Minibinder mutants against a Pseudomonas hydrolase

A lone histidine on a helix marked the binding site on this hydrolase from an unclassified Pseudomonas, a surface it shared with tryptophans and charged loop residues. All structures and effects on binding below came from a structure prediction model, so they are presumably sensible guesses but were never measured.

Target sequence: MRQVLLINQVQSTFEPPEWLVDGVRALSAQILTFGALTLHDEAHTPFQQQAGWHPAASDHCMHEADRVFIKHGYGLGREALDCLRELHPERVLVCGVGADSGLLAVGFSLFDAGLTPTLVTDLTIGSWLDRSGHTGMALWAEHLQRVTTRAEVLASLQVAG

Starting 84-residue minibinder: MRRKLEILARYEGDPIVYAVLMMAQNVLDDDDYEFVAEAVAEDPEAAEELVEDDDRAIEESASREEADEAQQRVFEDFVREVRQ

Each mutant was made from, and compared with, the best design up to that point, called the template.

1. D68Q, in binder helix 5, was predicted to weaken binding greatly. The aspartate had hydrogen-bonded to target H134, and with glutamine the binder could not be placed reliably. The histidine may have needed a charged or shorter partner.

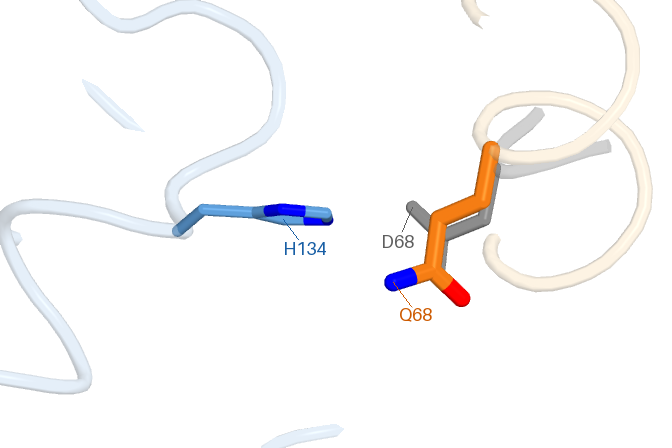
Binder mutation D68Q beside target H134, with the old side chain gray, the new one orange and the target blue. These views use one predicted model apiece and draw its polar contacts as dashes; the discussion ignores those that don't recur across predictions.

2. I58S, in helix 4, also sharply weakened predicted binding. The isoleucine had rested against target R131 and S132 and made a backbone hydrogen bond to target W19. The mutant gave no trustworthy complex, perhaps because a small polar serine could not replace that packing.

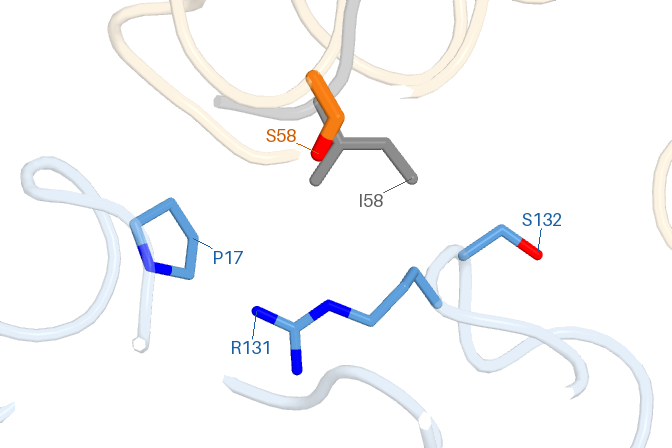
Binder mutation I58S with target P17, R131 and S132.

3. E59D, in helix 4, was predicted to strengthen binding and entered the template. The glutamate had only grazed target E15 and P17, whereas aspartate formed a salt bridge with target R131. Binder D55 also paired with R131, and binder I58 reached target P17. The shorter side chain apparently put the same charge in a more useful place.

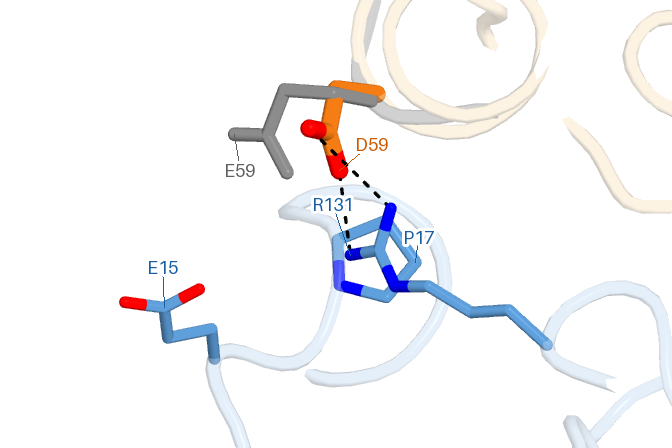
Binder mutation E59D with target E15, P17 and R131.

4. S61Q, in the loop after helix 4, weakened predicted binding. Both side chains merely brushed target W19. Binder D55 traded its salt bridge with target R131 for contact with target W128, and binder I58 left target P17, but nothing at position 61 itself explained the result.

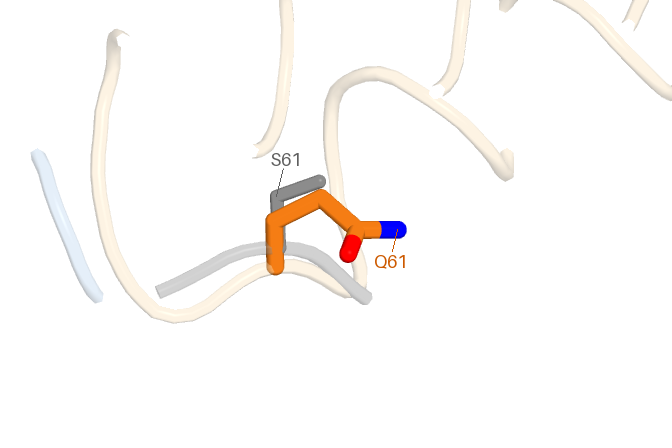
Binder mutation S61Q, with no target residue near enough to draw.

5. M23R, in helix 2, was predicted to strengthen binding greatly and was kept. Methionine had scarcely reached target L129. Arginine hydrogen-bonded to the backbone of target W128 and L129 and lay against target D130. Binder I16 and A19 now met W128, and binder M22 met target T135. Arginine's long reach and hydrogen-bond donors suit exposed backbone carbonyls, and probably fastened the helix to this target loop.

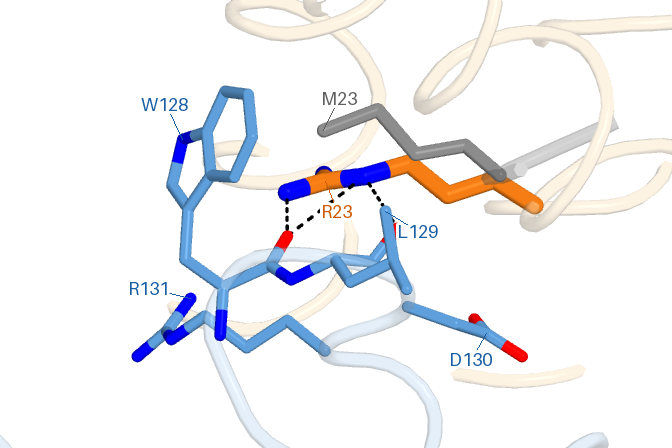
Binder mutation M23R with target W128, L129, D130 and R131.

6. R23K and S61W together weakened predicted binding by a wide margin. Lysine kept the bond to the backbone of target L129 and touched L129 and D130, but lost the bond to target W128. Binder I16, Y18 and A19 came off that loop, while the new tryptophan hardly met target W19. Lysine's single amino group may have been a poor substitute for arginine's branched tip, though neither mutation was tested alone.

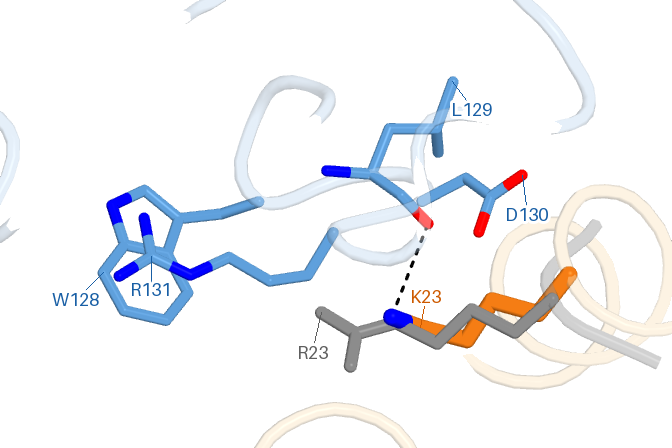
Binder mutation R23K with target W128, L129, D130 and R131.

7. D59E, a return to the starting residue, was predicted to weaken binding. Glutamate leaned on target P17 instead of pairing with target R131. Binder I16 and A19 also left target W128, and binder Q25 lost its hydrogen bond to target T135. This again suggested that the length of the acid mattered, and D59 stayed.

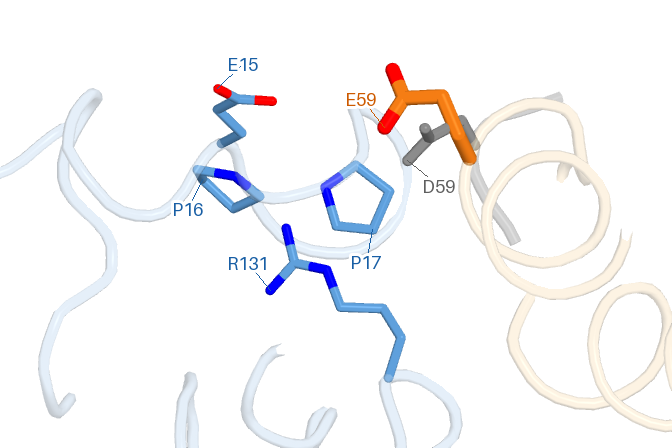
Binder mutation D59E with target E15, P16, P17 and R131.

8. A62G, in the loop before helix 5, left predicted binding about the same and was not adopted. Neither residue did more than skim target W19. The salt bridge from binder D55 to target R131 and the contact of binder I58 with target P17 both disappeared, suggesting that they were dispensable.

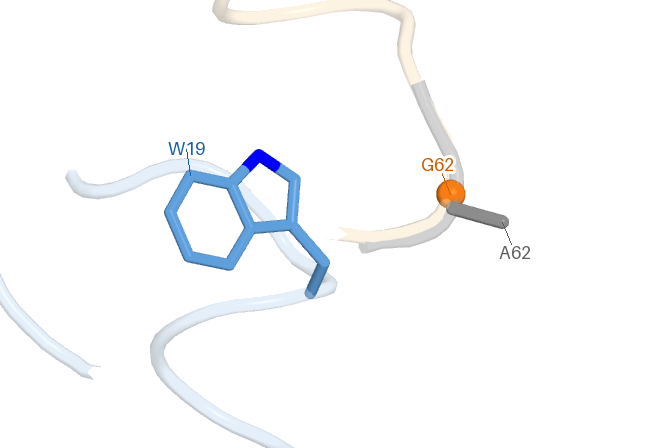
Binder mutation A62G with target W19.

9. With R64P, in helix 5, binding was predicted to weaken severely. Arginine had lain against target W19 and D122 and hydrogen-bonded to the backbone of target T124 and S132. Proline kept the packing but not the bonds, and several helix 2 contacts shifted or vanished. The missing bonds were a likely cause, and proline may also have strained the binder's backbone.

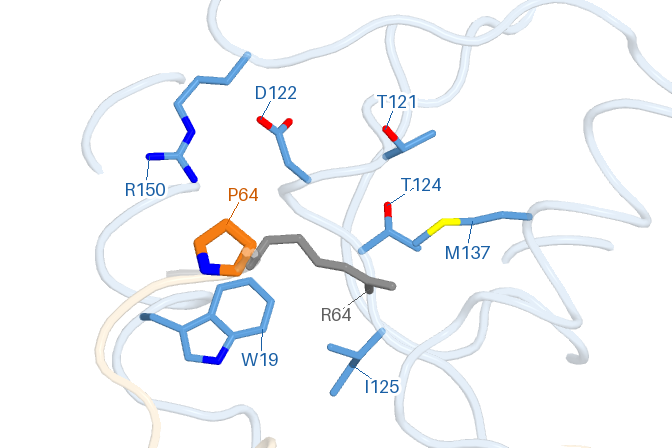
Binder mutation R64P with nearby target residues, including W19, D122 and T124.

10. Q25L and N26F, where helix 2 ran into a loop, were predicted to strengthen binding, and both joined the template. Leucine replaced glutamine's hydrogen bond to target T135 with packing. Asparagine had touched only target H134, while phenylalanine covered target H134, T135 and A138. Broader nonpolar contact with this target helix plausibly helped, although neither mutation could be credited alone. Binder D55 lost its salt bridge, and binder I58 its contact with target P17.

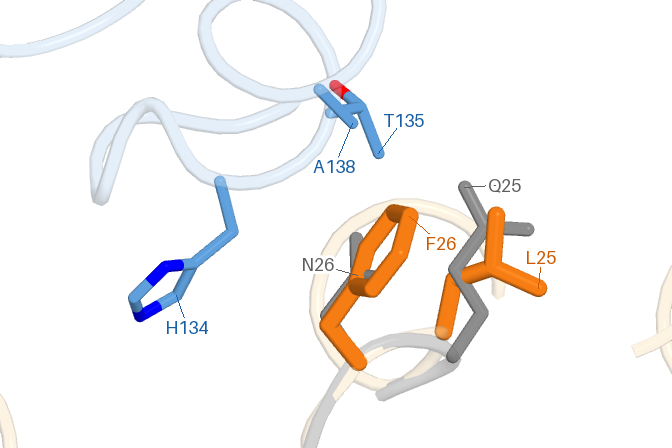
Binder mutations Q25L and N26F with target H134, T135 and A138.

11. S63M, just before helix 5, greatly weakened predicted binding. Serine had made only glancing contact with target W19, yet the mutant had no dependable binding position. The contacts did not explain this. Serine often caps the start of a helix, so the cause may have lain within the binder's fold.

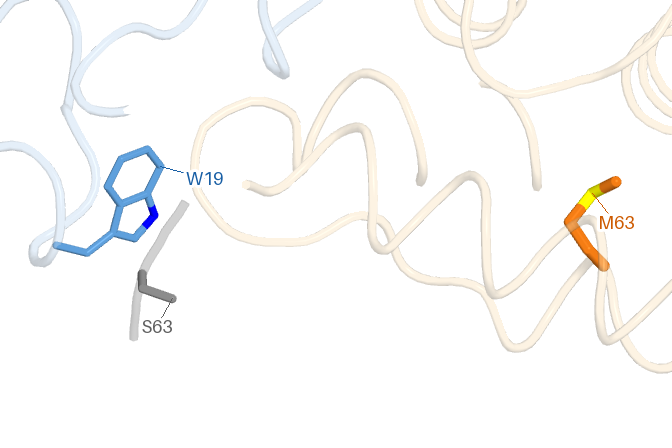
Binder mutation S63M near target W19, with the mutant laid onto the template's pose.

12. A19L in helix 2, combined with A62G, was predicted to weaken binding. Binder A19 had sat against target W128, but leucine met target L129 instead, and binder I16, Y18 and L25 lost their packing. Position 62 still only skimmed target W19. Since A62G had been neutral in an earlier template, crowding by leucine was the likelier cause.

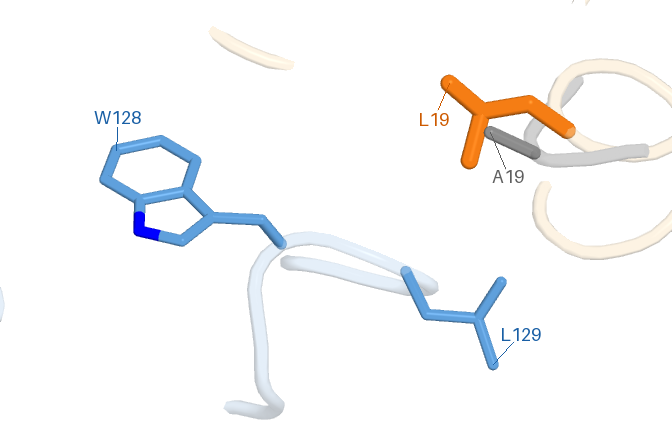
Binder mutation A19L with target W128 and L129.

13. R23M restored the starting methionine and was predicted to weaken binding greatly. The hydrogen bonds to the backbone of target W128 and L129 vanished, leaving a faint contact with target D130, and binder I16, A19 and L25 lost their packing. Contacts gained by binder D55, I58 and R64 did not compensate. A long side chain without donors seemed insufficient here.

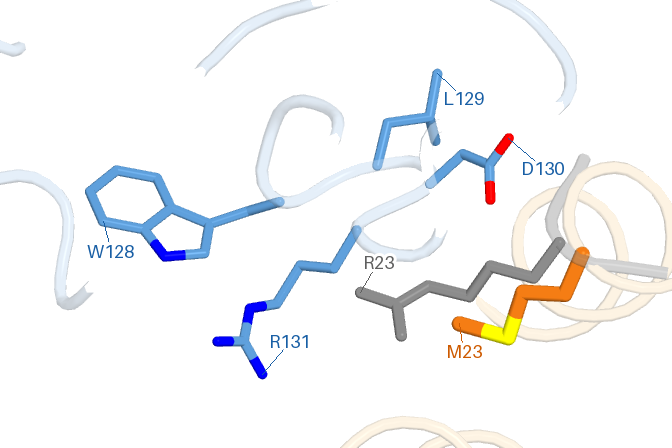
Binder mutation R23M with target W128, L129, D130 and R131.

14. A67D, in helix 5, weakened predicted binding. Alanine's packing against target W19 gave way to a hydrogen bond with target S132. Binder I58 left S132 for target P17 and W19, and binder D55 regained its salt bridge. Placing a charge beside the tryptophan ring may have cost more than the new bonds returned.

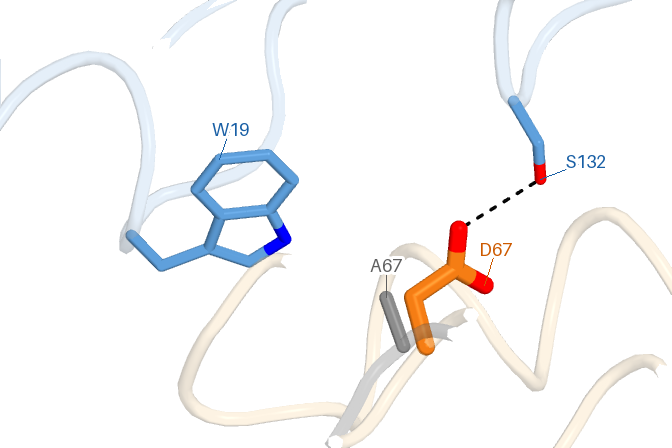
Binder mutation A67D with target W19 and S132.

15. R64L with D68A was predicted to weaken binding drastically. In the template, both residues hydrogen-bonded to target H134, and binder R64 also held the backbone of target T124 and S132. Nonpolar side chains could make none of these bonds, and no reliable complex emerged. Each position had been sensitive alone, so both may have contributed.

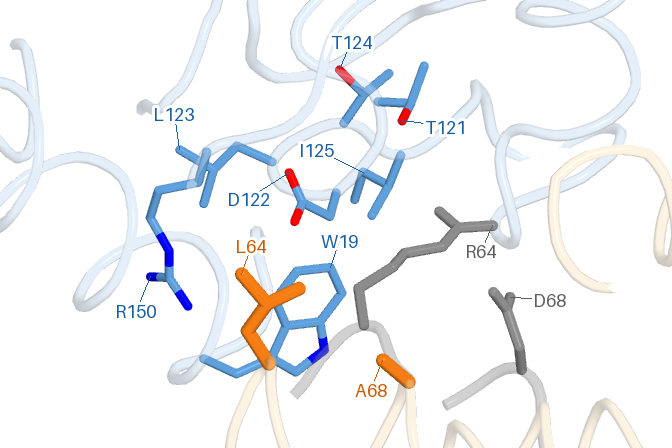
Binder mutations R64L and D68A with nearby target residues, including W19, D122 and T124.

16. R64E also made predicted binding far weaker, leaving the binder's placement uncertain. Glutamate could not donate arginine's hydrogen bonds to the target backbone, and its charge may have been repelled by target D122. Like proline and leucine, it lacked the donors this position seemed to need.

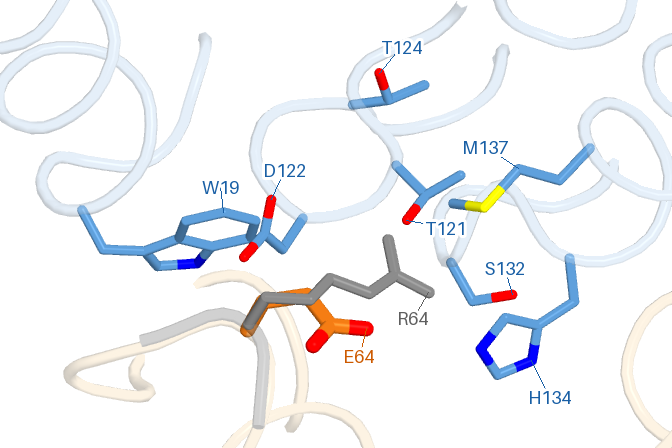
Binder mutation R64E with nearby target residues, including D122, T124, S132 and H134.

The best design was mutant 10, which carried M23R, Q25L, N26F and E59D. Its modelled interface was confident, and it was predicted to bind far more strongly than the starting design.

Final sequence: MRRKLEILARYEGDPIVYAVLMRALFVLDDDDYEFVAEAVAEDPEAAEELVEDDDRAIDESASREEADEAQQRVFEDFVREVRQ

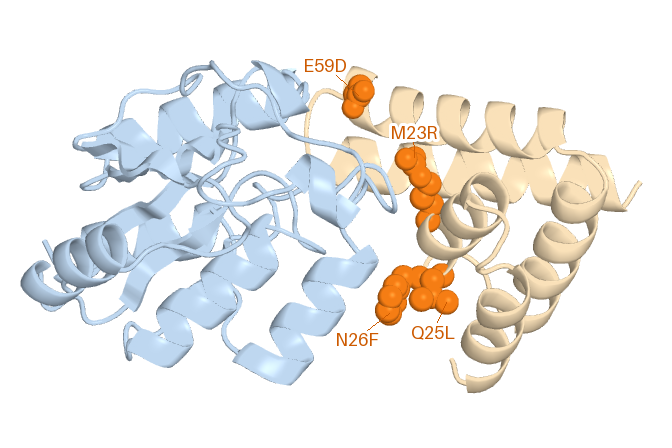
The whole final complex, with the target pale blue, the binder pale orange and side chains that differ from the start as orange spheres.

The predictions favored a binder with arginines at positions 23 and 64, donating hydrogen bonds to the backbone of the target loop from T124 to S132. They also favored short acids, with aspartate at 59 facing target R131 and aspartate at 68 facing target H134. Around these polar anchors, the preferred residues were nonpolar: isoleucine at 58, and leucine and phenylalanine as a pair at 25 and 26 against the target helix. Alanine appeared to suit positions 19 and 67, next to target W128 and W19 respectively.

The predictions disfavored removing either arginine, lengthening the acid at 59, neutralizing the one at 68, placing an acid at 67 and, probably, adding bulk at 19. They also favored keeping the binder's loop serines at 61 and 63 over the larger residues tried, even though both made little contact with the target.